The target is a GyrI-like small molecule binding domain-containing protein from Actinomycetes.

Target sequence: MEAGVEIFEGPAIVFSPERHCLGIRTITPFRGMFAVRDVLMDELYTWLGDRDIDFGHTFFRLHVIDMAGPMDVEVGVVTEKPFEGDTRVRAGVLPAGKYASLTYANHGRRANRTLVEWVRSNNLTFDSREETAGDYFACRYEAYLTDPRSERMKTRWRIELSIRLADEASADSPGRP

Starting minibinder: NDDDDDDEDDEDDEFIFRMLKILKKLIQIVEEIMKRNGDSEELRKILQNLKKKRKYYKQQYYGYI

All structures and binding outcomes here were predicted by computer, not measured.

The first candidate carried D9F/K55R. In the binder's opening loop, D9 had formed a salt bridge with target R109, while K55 in helix 2 had grazed target E130. The pair was expected to help and became the current lead. F9 lay against target F30 and R31, and R55 made a salt bridge with target E130. Either the aromatic packing or arginine's longer reach could explain the gain.

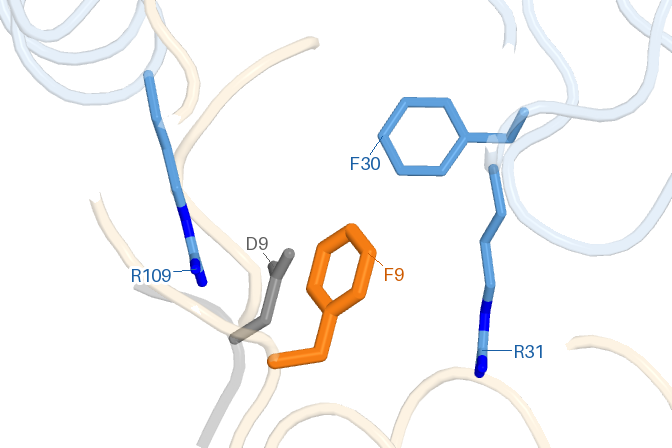
D9F near target F30, R31 and R109, with the old side chain gray, the new one orange and target residues blue. Here and below, any dashes link polar atoms that lie close in one sampled model; the discussion ignores those that don't recur across predictions.

D13E/F17L altered helix 1, where D13 had paired with target R109 and F17 had rested on target F30, R31 and M67. This was expected to hurt. E13 kept the salt bridge, but L17 missed target R31, and the binder lost backbone hydrogen bonds to target R109 and R140. Leucine probably covered less of the patch than a ring did.

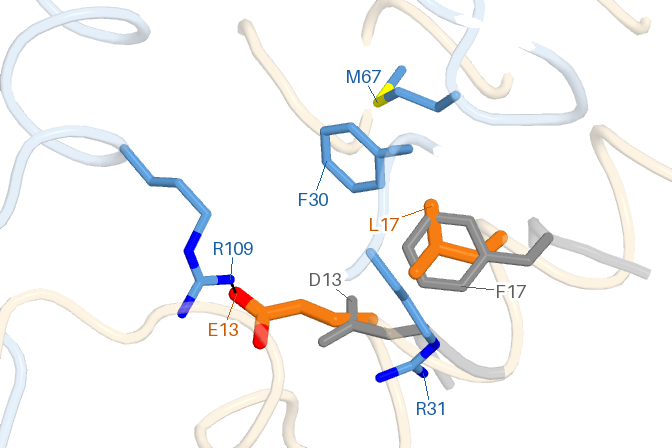
F17L and D13E with target F30, R31, M67 and R109.

F17K/Y61W/I65Q replaced that same ring, along with Y61, which had contacted target F30, M67 and R109, and the binder's terminal I65, which had leaned on target D135 and F137. Together they were expected to hurt badly. No reliable binding arrangement emerged, so the cause stayed unclear, though a charged lysine seemed ill suited to a largely nonpolar patch.

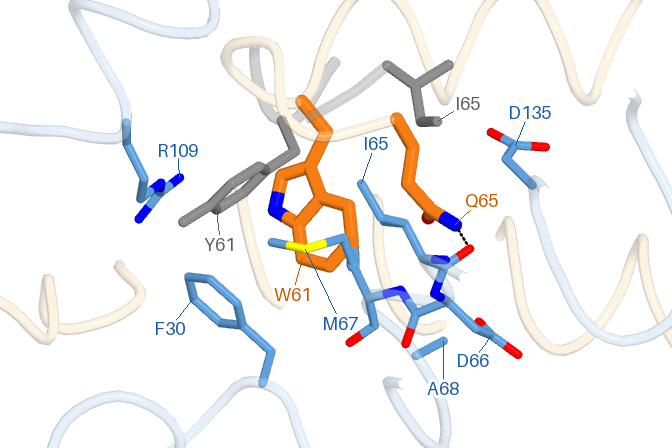
Binder mutations I65Q and Y61W amid target F30, M67, R109 and D135.

Y61F/Y62G removed the hydroxyl from Y61, at the end of helix 2, and the whole side chain from Y62, which had lain on target R113. These mutations were expected to help and joined the current lead. F61 kept tyrosine's contacts and added a backbone hydrogen bond to target R113. The hydroxyl appeared dispensable, and glycine may have let the tail settle more easily.

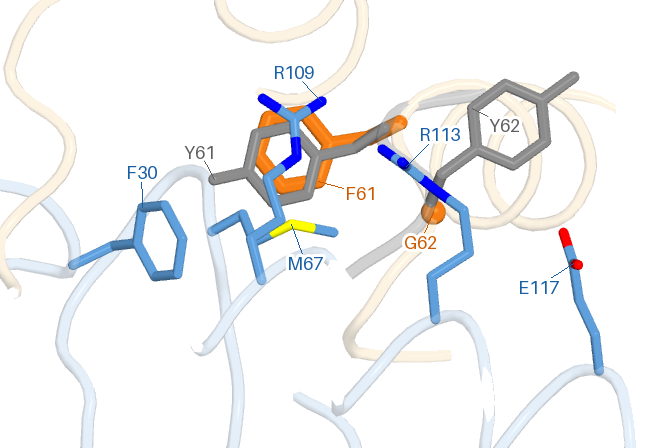
Y61F and Y62G beside target F30, M67, R109 and R113.

In D6Q/E14D, the original D6 had brushed target R109, and E14 in helix 1 had formed a salt bridge with target R31. The candidate was expected to make little difference and was not kept. Q6 found no stable partner, while D14 preserved the bridge, suggesting that either acid could serve there.

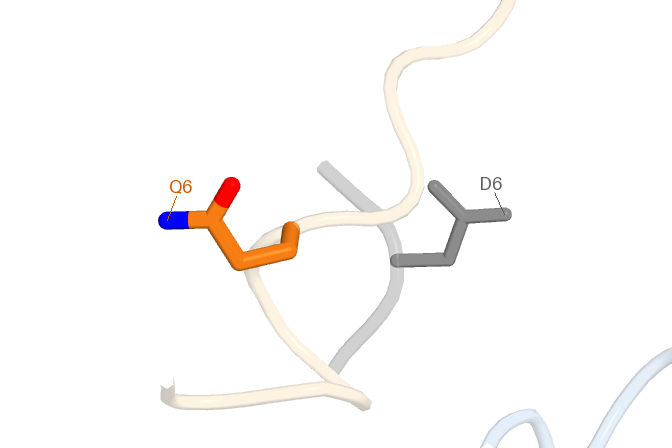
D6Q, with the old binder overlaid on the new pose and no target residue near enough to draw.

Next came D4R/F17V. Loop residue D4 had touched target F34 and paired with target R37, while F17 had covered target F30, R31 and M67. The combination was expected to hurt. R4 lost the salt bridge, V17 scarcely reached target M67, and binder L20 and R54 also lost contacts. Both the reversed charge and the smaller side chain were plausible causes.

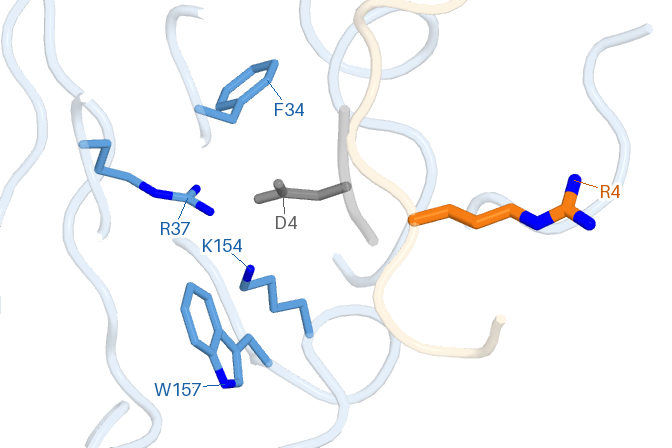
D4R near target F34, R37, K154 and W157.

V30T/Q59R/G63A changed a helix 1 residue with no lasting target contact, a helix 2 residue that had skimmed target R120, and a tail glycine whose backbone had hydrogen-bonded to target R140. The trio was expected to help and became the current lead. T30 still had no partner, R59 packed against target R120 despite their like charges, and A63 kept the hydrogen bond. Alanine may have steadied the tail, but the contacts offered no clear explanation.

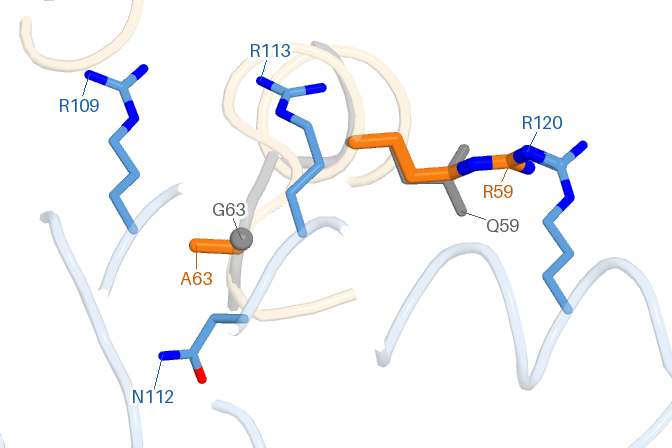
G63A and Q59R with target R109, N112, R113 and R120.

F17D/G62F exchanged the ring lying on target F30, R31 and M67 for an acid, and enlarged a glycine that had lightly touched target R113 and V116. It was expected to hurt severely. The binder shifted, both new residues made only glancing contact, and binder L20 left target M67. A charge probably could not replace the ring's nonpolar packing, although F62 may have contributed.

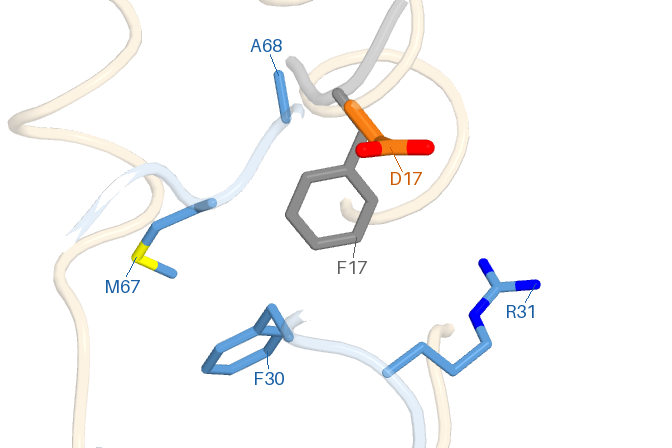
F17D beside target F30, R31, M67 and A68.

D3M/E14W/G62Q replaced two acids, D3 and E14, which had paired with target R37 and R31 respectively, plus the glycine near target R113. This set was expected to hurt. M3 packed against target R109, W14 lay on target R31, and Q62 hydrogen-bonded to target R113, while binder F61 switched its backbone bond from R113 to R109. The new contacts apparently did not repay the lost salt bridges.

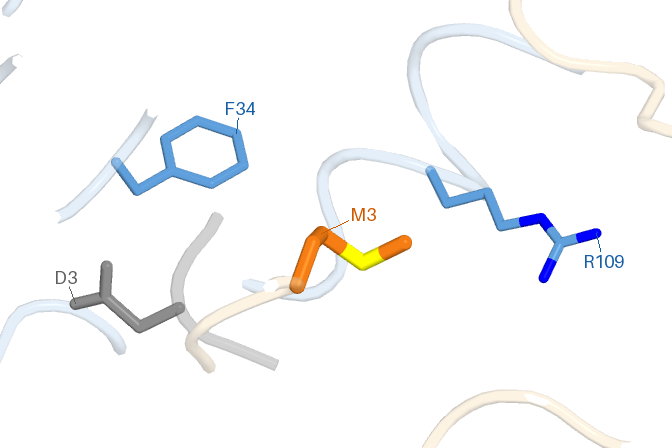
D3M near target F34 and R109, with the old binder overlaid on the new pose.

With D2E/Y64F, the starting points were D2, which had no consistent partner, and tail residue Y64, which had nestled against target F30, I65 and M67 and bonded to target R140 through its backbone. The mutations were expected to be roughly neutral and were not adopted. E2 only grazed target R152 and K154, and F64 reproduced tyrosine's contacts, so the ring likely mattered more than its hydroxyl.

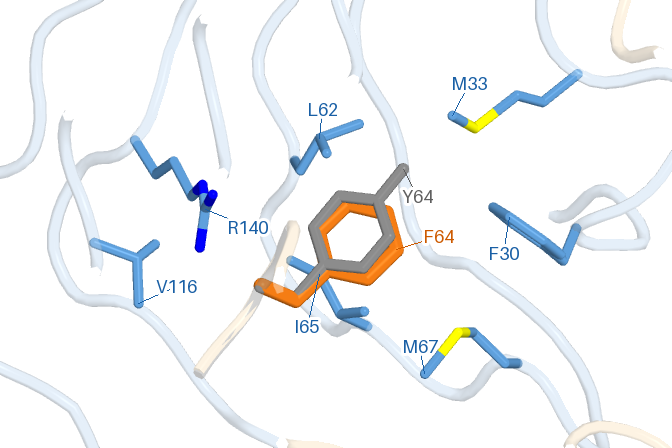
Y64F among target F30, M33, L62, I65, M67 and R140.

E14S/A63E removed the acid paired with target R31 and put one at A63, whose backbone had bonded to target R140. The pair was expected to hurt considerably. S14 made no lasting contact, and E63 lost the hydrogen bond without forming a salt bridge. Serine lacked the charge to hold the target's arginine, and glutamate may have been too large for the tail's position.

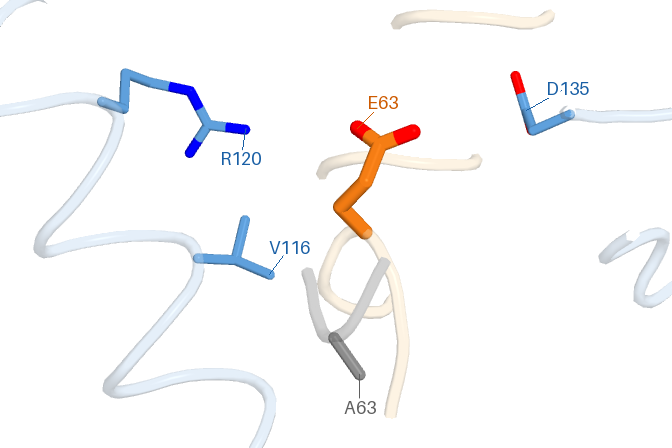
A63E near target V116, R120 and D135, with the old binder overlaid on the new pose.

E31T/R54E involved both helices. E31 had hydrogen-bonded to target T132, while R54 had paired with target D66 and bonded to the backbone of target E131 and T132. These mutations were expected to hurt. T31 lost contact, E54 sat near the like charge of target E130, and binder K58 lost its bridge to that residue. This acidic region probably disfavored another negative charge.

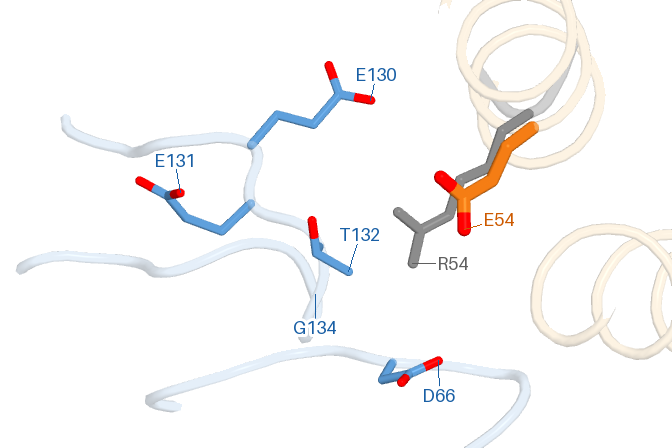
R54E with target D66, E130, E131 and T132.

In F9H/L20E/A63L, F9 had lain on target F30 and R31, L20 in helix 1 on target M67, and A63 had bonded to target R140. The candidate was expected to hurt greatly. The binder moved: H9 hardly touched target F30, E20 approached the acidic target D66, and L63 took up the target F30, I65 and M67 site that binder Y64 had used. Weaker packing, repulsion and crowding could each have played a part.

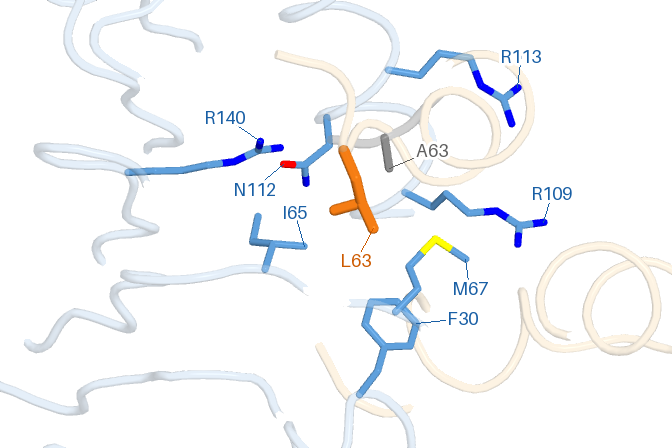
A63L amid target F30, I65, M67 and R140.

R54K/Q60N made two conservative swaps in helix 2, where R54 had gripped target D66, E131 and T132 and Q60 had no steady partner. The result was expected to hurt. K54 only brushed target E131 and T132, and N60 grazed target R113. Positive charge alone seemed insufficient, probably because arginine's broad guanidinium group could donate hydrogen bonds in several directions at once.

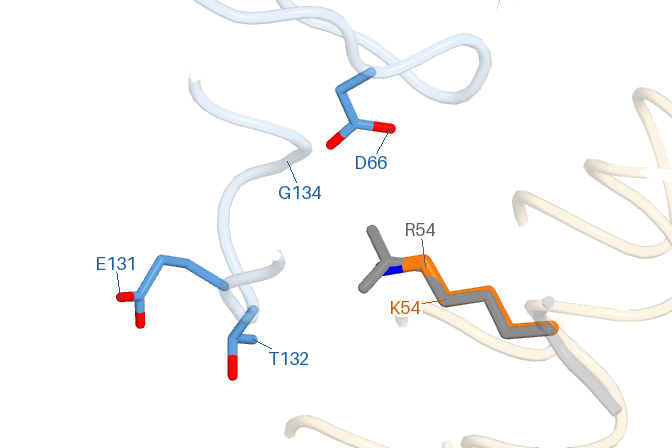
R54K with target D66, E131, T132 and G134.

R54L/G62A replaced the same arginine and added a methyl group to the glycine near target R113 and V116. It was expected to hurt markedly. A62 packed against target R113, but L54 made no stable contact, and binder E31 let go of target T132. Leucine's inability to form side-chain polar bonds was a likely cause, though losing glycine's flexibility may have added to it.

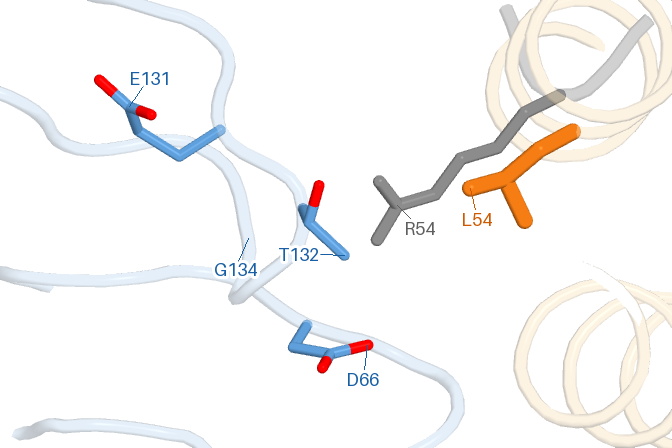
R54L beside target D66, E131, T132 and G134.

D3N/D6E returned to the opening loop, where D3 had paired with target R37 and D6 had touched target R31. It was expected to leave binding about unchanged, and the current lead stayed. Both new residues made only faint contacts. The bridge to target R37 thus seemed expendable, which pointed to positions 14 and 62 as likelier causes of the D3M/E14W/G62Q result.

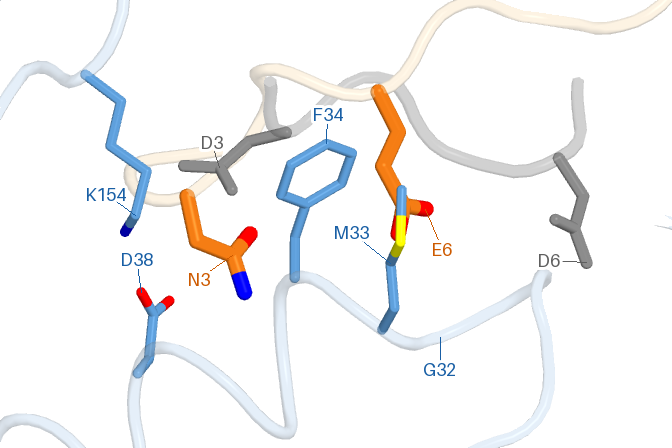
D3N and D6E near target G32, M33, F34, D38 and K154, with the old binder overlaid on the new pose.

The best design overall carried D9F/V30T/K55R/Q59R/Y61F/Y62G/G63A. It had a confidently modelled interface and was predicted to bind far better than the starting binder.

Final sequence: NDDDDDDEFDEDDEFIFRMLKILKKLIQITEEIMKRNGDSEELRKILQNLKKKRRYYKRQFGAYI

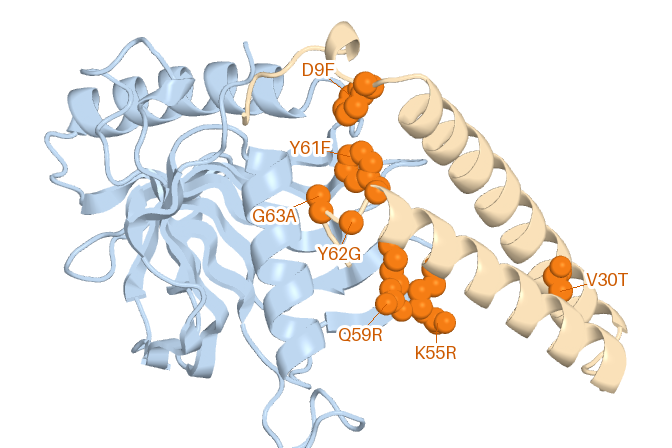
The final complex, with the target pale blue, the binder pale orange and side chains that differ from the start as orange spheres.

Mutations always came in groups, so lessons about single positions remained inferences. The predictions favored nonpolar coverage of the target's F30 and M67 patch, using rings at binder positions 9, 17, 61 and 64 and leucine at 20. Every candidate that replaced F17 was expected to hurt, whereas the tyrosine hydroxyls at 61 and 64 appeared unnecessary.

Around that patch, the predictions favored complementary charges: acids at binder positions 13 and 14 for target R109 and R31, and basic residues at 24, 54, 55 and 58 for target D66, E130 and D135. Position 54 appeared to need arginine specifically. In the tail, they favored glycine at 62 and alanine at 63, with the backbone reaching target R140, while positions 2, 3 and 6 looked tolerant of similar polar residues. The changes to avoid were shrinking or charging position 17, removing the acid at 14, adding bulk at 62 or 63, and placing acids beside the target's acidic residues.